Biochemist: The target is a cupin from Pseudonocardia, possibly just one domain of the protein. Where does our 82-residue minibinder sit on it?

Target: MSFVKYTAEDASWMRFADRRIFLGDVVDASNSTSMGVGLAHFGAGESMPWTPSYDEAVVVLDGEFTVERGAERVTAGPGEIIWLRPGPEVVYRAGPEPVTLAFATHPVWTSTDETAAAASVLQPVALAEVEGANR

Starting binder: NKNLANLSEQEQLDQKVLRLAKKIMRKLVKIEDGSEEEVIKMMEDTYKELLEKYDLSPRAKYLLKNYKENGIANLKAYRRRQ

Structural biologist: Mostly against loops, with short stretches of strand and helix alongside. The binder's first helix lies by target Asp10 and the loop from Asp28 to Thr33, while its third runs from target Ser111 toward Leu127. Every structure and change in binding here is computed from predicted interfaces, not measured.

Biochemist: Take Leu7His + Asn74Ile first.

Structural biologist: That mutant ranks far worse, with no reliable placement on the target. In the starting binder, Leu7 rests on target Thr33, and Asn74 lies against target Ala126 while hydrogen-bonding to the backbone of Leu127. An isoleucine side chain cannot make that bond, though either substitution could be responsible.

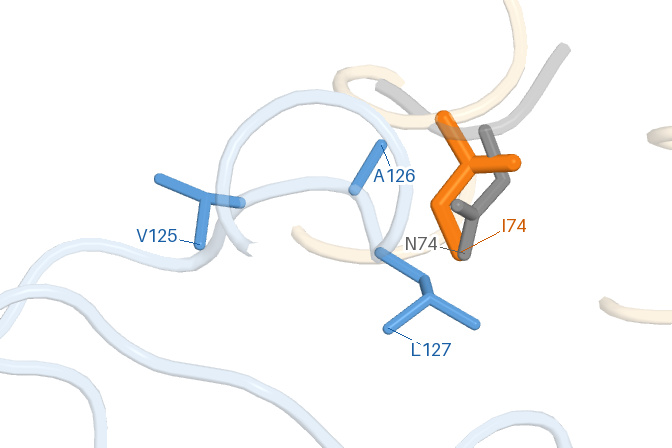
Asn74Ile beside target Val125, Ala126 and Leu127, with the old side chain gray, the new one orange and target residues blue. Throughout, dashed lines are the polar contacts of just the one model drawn; a bond that most other predictions lack is treated as absent in the text.

Biochemist: What about Lys30Asn + Leu63Phe + Asn74Asp?

Structural biologist: It is much less likely to bind, by the model, and its pose is again uncertain. Binder Lys30 has no stable contact, and Leu63 only grazes target Ala29 and Thr110. Aspartate keeps the shape of Asn74 but adds a charge and cannot donate a hydrogen bond, which may suit the target backbone poorly.

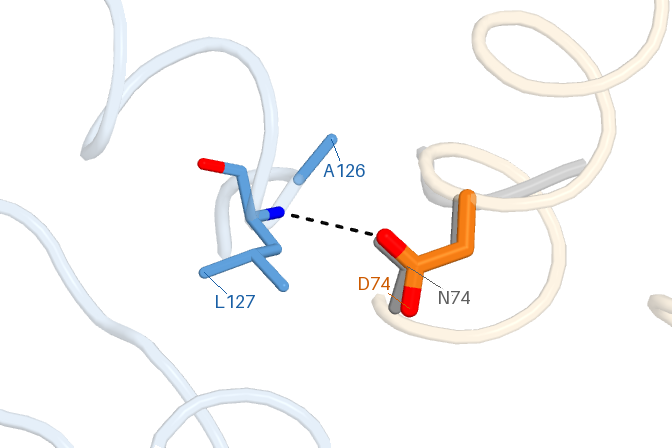
Asn74Asp beside target Ala126 and Leu127.

Biochemist: And Gln12Glu + Tyr62Trp?

Structural biologist: This ranks better and becomes the best design so far. Binder position 12 makes no lasting contact either way. Tyr62 lies on target Ala116 and Ala119, whereas tryptophan spans Met14, Thr110 and Ala119, so the larger ring plausibly covers this mostly nonpolar patch more fully. Binder Arg81 also gains a salt bridge to target Glu131.

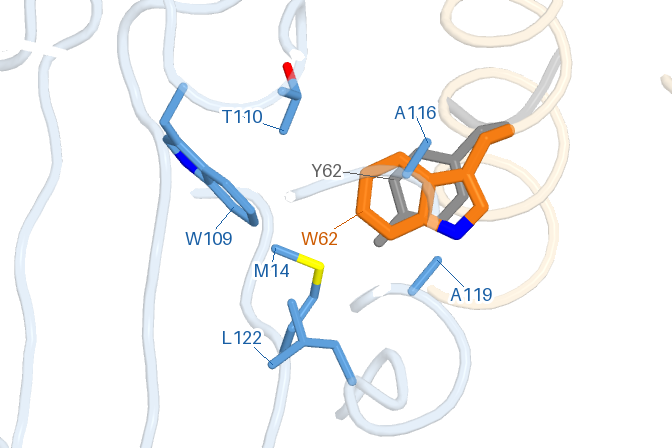
Tyr62Trp among target Met14, Trp109, Thr110, Ala116 and Ala119.

Biochemist: With both carried forward, how does Arg59Gln + Leu63Phe do?

Structural biologist: It ranks worse. Glutamine trades the salt bridge between Arg59 and target Asp113 for a hydrogen bond, and loses the bond to the target's Thr112 backbone. Phe63 presses against target Asp28, Ala29 and Thr110, while binder Asn66 leaves target Pro124 and the Arg81 salt bridge disappears. The bulky ring may be shifting the helix.

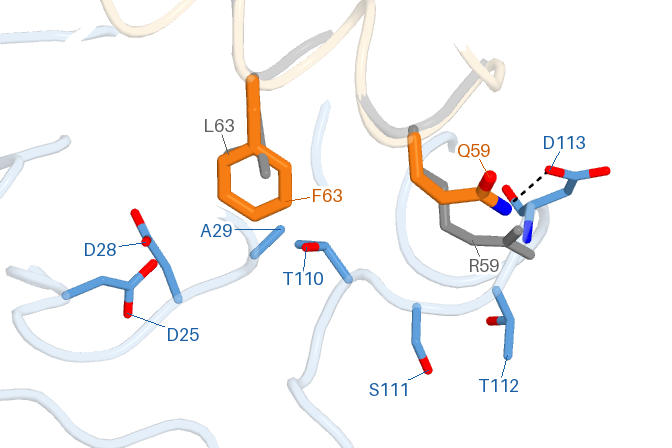
Arg59Gln + Leu63Phe with target Asp28, Ala29 and Thr110 through Asp113.

Biochemist: What happens with Arg19Ala + Ala73Leu + Ala77Trp?

Structural biologist: The set is predicted to be tolerated, without gain, so it is not kept. Binder position 19 skims target Ser30 before and after. Leu73 adds target Pro124 to alanine's contacts with Val125 and Ala126, and Trp77 settles on target Ala126 and Ala128, which alanine hardly reaches. The Arg81 salt bridge is lost, possibly offsetting the extra packing.

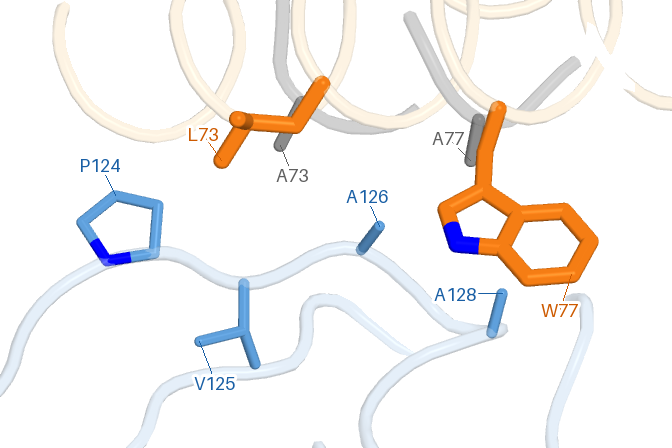
Ala73Leu + Ala77Trp beside target Pro124, Val125, Ala126 and Ala128.

Biochemist: How about Gln15Met + Arg59Gln?

Structural biologist: The pair is predicted to be advantageous, and both join the best design so far. In the first helix, Met15 extends glutamine's contact with target Ser30 and Asn31 to Ser32, perhaps because a flexible nonpolar chain lies easily along that loop. Gln59 gives up the salt bridge to target Asp113, but sits against Thr110 and Ser111 and bonds to the Ser111 backbone. That salt bridge therefore looks dispensable, and the earlier setback may owe more to Phe63.

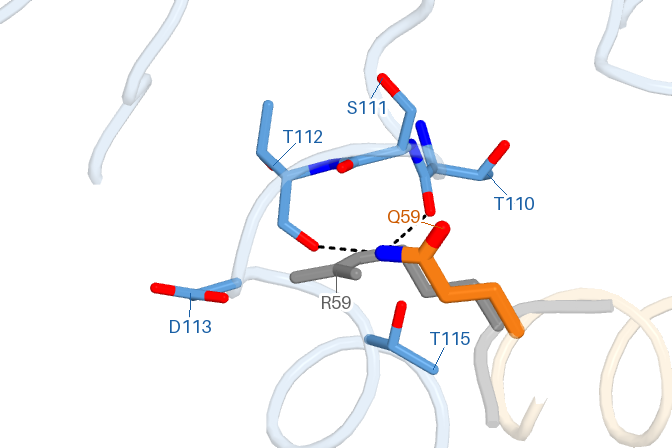
Arg59Gln beside target Thr110, Ser111, Thr112, Asp113 and Thr115.

Biochemist: From there, Leu18Asn + Asn70Gly?

Structural biologist: It ranks far worse. Leu18 covers target Ala29 and Ser30, but asparagine keeps only Ser30. Asn70 hydrogen-bonds to the target backbone at Trp13 and Val125, tying together distant parts of that chain; glycine loses those bonds and may also loosen the helix. Binder Lys22 loses its hold on target Asp28 and Ser30 too, and new contacts from binder Leu63 and Tyr67 apparently cannot compensate.

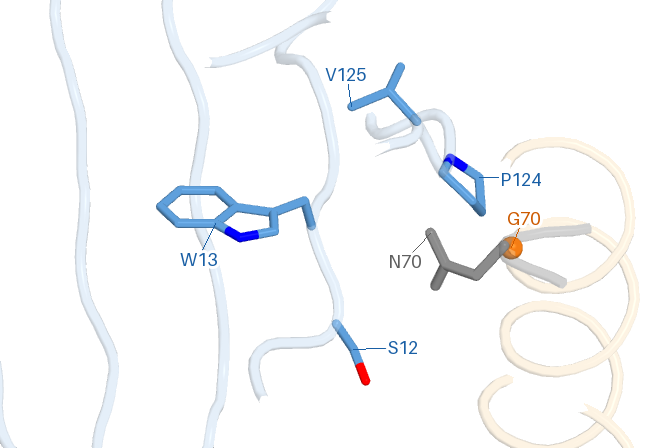
Asn70Gly near target Ser12, Trp13, Pro124 and Val125.

Biochemist: What does Gln59Leu + Tyr67Leu give?

Structural biologist: A mutant predicted to be far less likely to bind, with no trustworthy pose. Gln59 bonds to the target's Ser111 backbone, and Tyr67 bonds to target Asp28 while resting on Ser30. Leucine side chains can supply neither bond, which could leave polar target groups without partners.

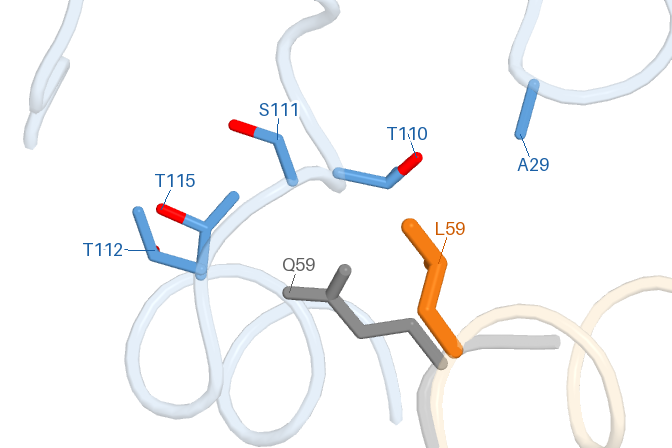
Gln59Leu near target Ala29, Thr110, Ser111, Thr112 and Thr115.

Biochemist: And Trp62Tyr + Asn74Trp?

Structural biologist: These are predicted to be severely damaging, and the binder's position is unresolved. They remove the Trp62 packing across target Met14, Thr110, Thr115, Ala118 and Ala119, along with the Asn74 side chain that bonds to target Leu127. The starting binder docks with Tyr62, so suspicion falls on position 74, although it never changes alone.

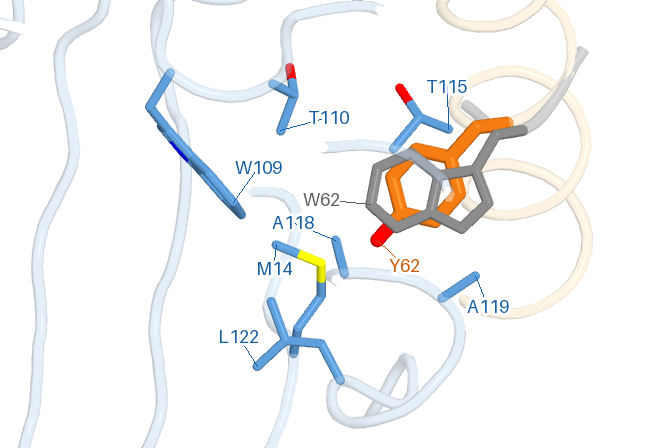
Trp62Tyr among target Met14, Trp109, Thr110, Thr115, Ala118 and Ala119.

Biochemist: Where does Leu7Glu + Arg26Lys land?

Structural biologist: About level with the best design so far, which stands. Glu7 lets go of target Thr33, suggesting that Leu7 contributes little and that the first mutant's trouble lies more with Asn74Ile. Lys26 replaces arginine's packing and backbone hydrogen bond at target Asp10 with a salt bridge to the same residue, seemingly an even exchange.

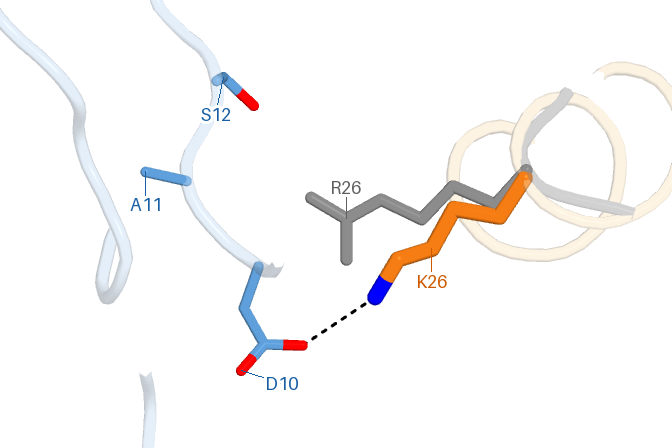
Arg26Lys beside target Asp10, Ala11 and Ser12.

Biochemist: What about Arg19Ile + Lys22Leu + Leu63Glu?

Structural biologist: It ranks much worse. Binder position 19 stays marginal, but Leu22 loses lysine's salt bridge to target Asp28 and hydrogen bond to Ser30. Glu63 bonds to target Thr110, yet brings a negative charge close to Asp28. Removing that aspartate's positive partner while adding a like charge is a plausible cause.

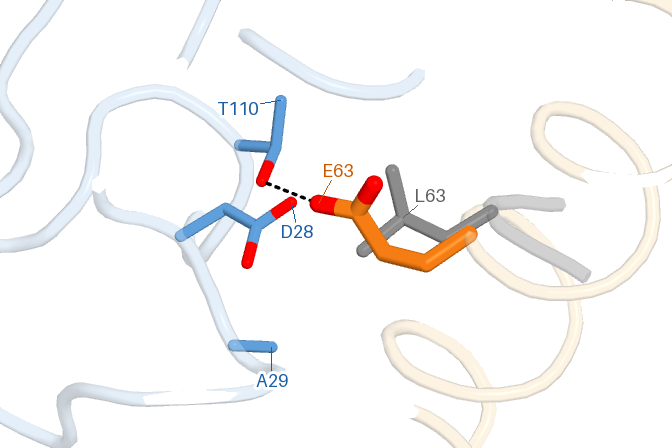
Leu63Glu near target Asp28, Ala29 and Thr110.

Biochemist: How does Lys22Arg + Ala73Val fare?

Structural biologist: By the model, it is far less likely to bind. Arg22 preserves lysine's bonds to target Asp28 and Ser30. Val73 shifts from target Val125 and Ala126 to Pro124 and Val125, while binder Asn66 leaves Pro124, Asn70 loses its Val125 bond and Asn74 slips off Ala126. Since leucine is tolerated at 73, valine's branching near the backbone is a likelier problem than size, though arginine is not cleared.

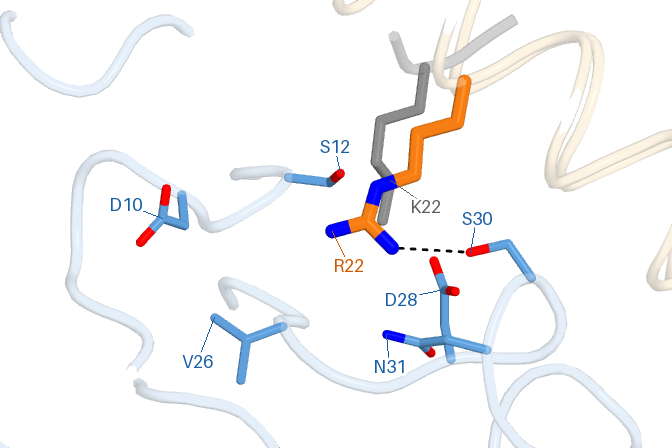
Lys22Arg with target Asp10, Ser12, Asp28, Ser30 and Asn31.

Biochemist: And Asn6Ser + Arg26Lys + Gln59Lys?

Structural biologist: That ranks worse. Binder position 6 has no settled contact, and Lys26 forms the salt bridge to target Asp10 already seen in a tolerated mutant. Lys59 retains the bond to the target's Ser111 backbone but moves its packing from Thr110 to Thr112. It is the likeliest suspect, though the contacts offer no clear reason.

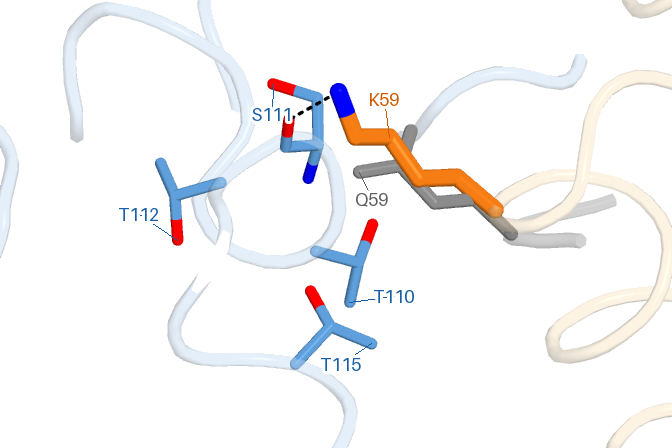
Gln59Lys beside target Thr110, Ser111, Thr112 and Thr115.

Biochemist: What is the prediction for Arg19Thr + Gln59Asn?

Structural biologist: The pair is predicted to be damaging. Thr19 gains a hydrogen bond to the backbone of target Ser30, which arginine only brushes. Asn59, however, loses glutamine's bond to target Ser111 and scarcely reaches Ala29, Thr110 or Ser111. It keeps the amide but is probably one carbon too short.

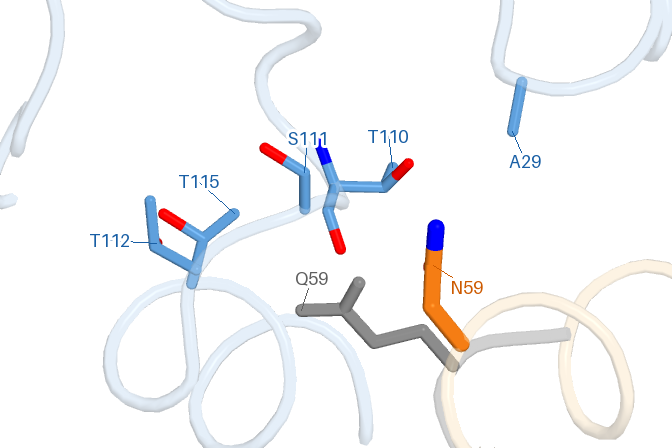
Gln59Asn near target Ala29, Thr110, Ser111, Thr112 and Thr115.

Biochemist: How about Glu11Gln + Arg19Ser + Ala21Gly?

Structural biologist: This ranks better, so all three enter the best design so far. Gln11 loosens glutamate's contact with target Thr33, Ser19 merely grazes target Ser30, and binder position 21 has no regular contact. Elsewhere, binder Met15 reaches target Thr33, Gln59 meets target Thr115, and Arg26 trades packing on target Asp10 for a hydrogen bond to Ser12. The binder may be seated slightly differently, but the substituted residues' own contacts do not explain the gain.

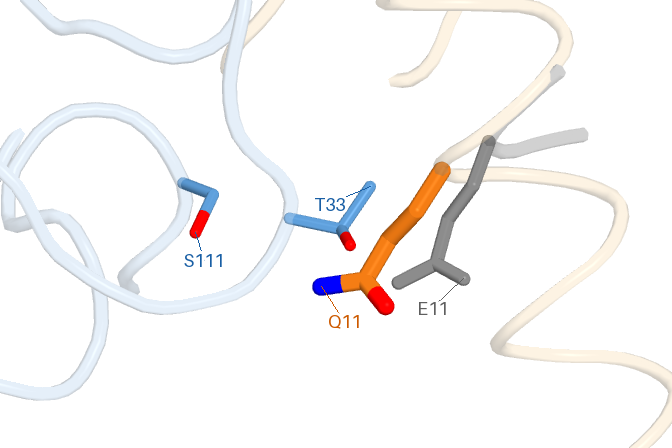
Glu11Gln near target Thr33 and Ser111.

Biochemist: On that background, Asn3Ser + Ala5Leu + Ile31Val?

Structural biologist: The ranking hardly moves, and they are not adopted. None of these binder positions, two near the amino terminus and one in a loop, engages the target consistently before or after.

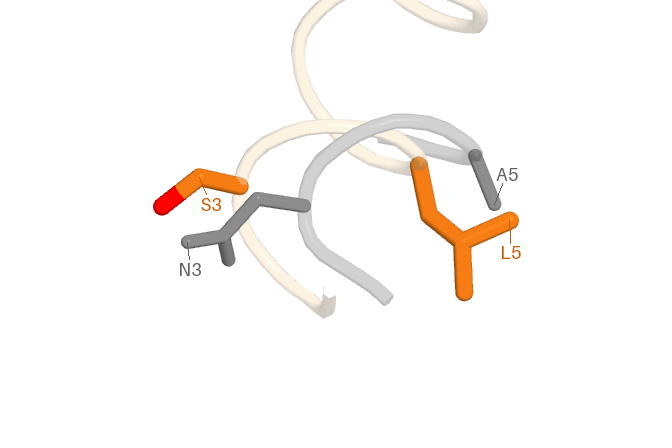
Asn3Ser + Ala5Leu, with no target residue close enough to be drawn.

Biochemist: And Glu12Lys + Lys22His + Leu63Met?

Structural biologist: It is less likely to bind, by the model. Lys12 loses a faint contact with target Thr33, and Met63 adds target Ala29 to leucine's contacts with Asp28 and Thr110. His22, shorter than lysine and mostly neutral, loses the bonds to target Asp28 and Ser30, which may be the main cost. Binder Arg26 also releases target Ser12, and Trp62 shifts from target Trp109 to Thr110.

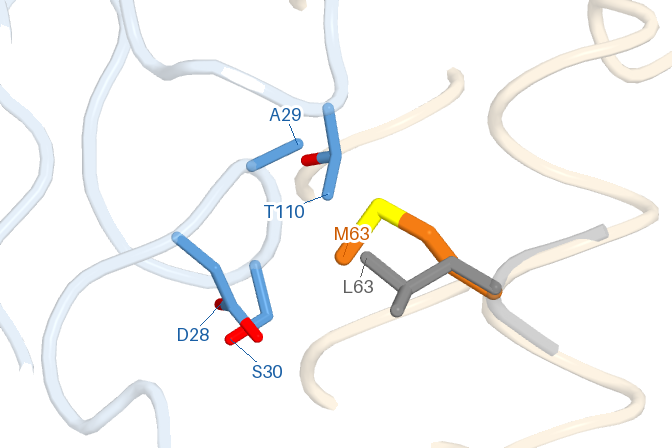
Leu63Met beside target Asp28, Ala29, Ser30 and Thr110.

Biochemist: Which design comes out on top overall?

Structural biologist: The one carrying Glu11Gln + Gln12Glu + Gln15Met + Arg19Ser + Ala21Gly + Arg59Gln + Tyr62Trp. It ranks far better than the start, and its interface is predicted with confidence.

Final binder: NKNLANLSEQQELDMKVLSLGKKIMRKLVKIEDGSEEEVIKMMEDTYKELLEKYDLSPQAKWLLKNYKENGIANLKAYRRRQ

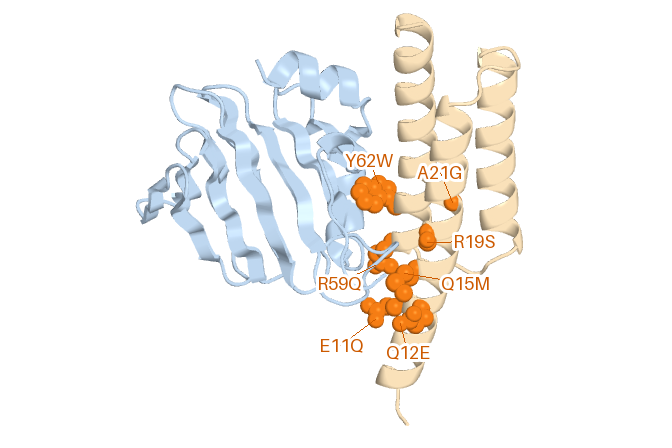
The whole final complex, with the target pale blue, the binder pale orange and side chains that differ from the start as orange spheres.

Biochemist: So what does this target want from a binder?

Structural biologist: Substitutions come in groups, so each preference is an inference. On the binder's first helix, the predictions favor nonpolar Met15 and Leu18 along the target loop around Ser30, Lys22 paired with target Asp28, and a positive residue at 26 near target Asp10.

On the third helix, they favor a long, neutral amide at 59 near target Ser111 and Asp113, and tryptophan at 62 over target Met14, Trp109 and Ala119. Leucine suits 63, and the Tyr67 hydroxyl serves target Asp28 and Ser30. Asn70 and Asn74 bond to the target backbone, with Asn66, Glu69 and Ala73 resting on target Pro124 or Ala126.

The predictions argue against replacing either backbone-bonding asparagine, removing the charge at 22, putting an acid or a bulky ring at 63, shortening 59, stripping the polar groups from 59 and 67, or placing valine at 73.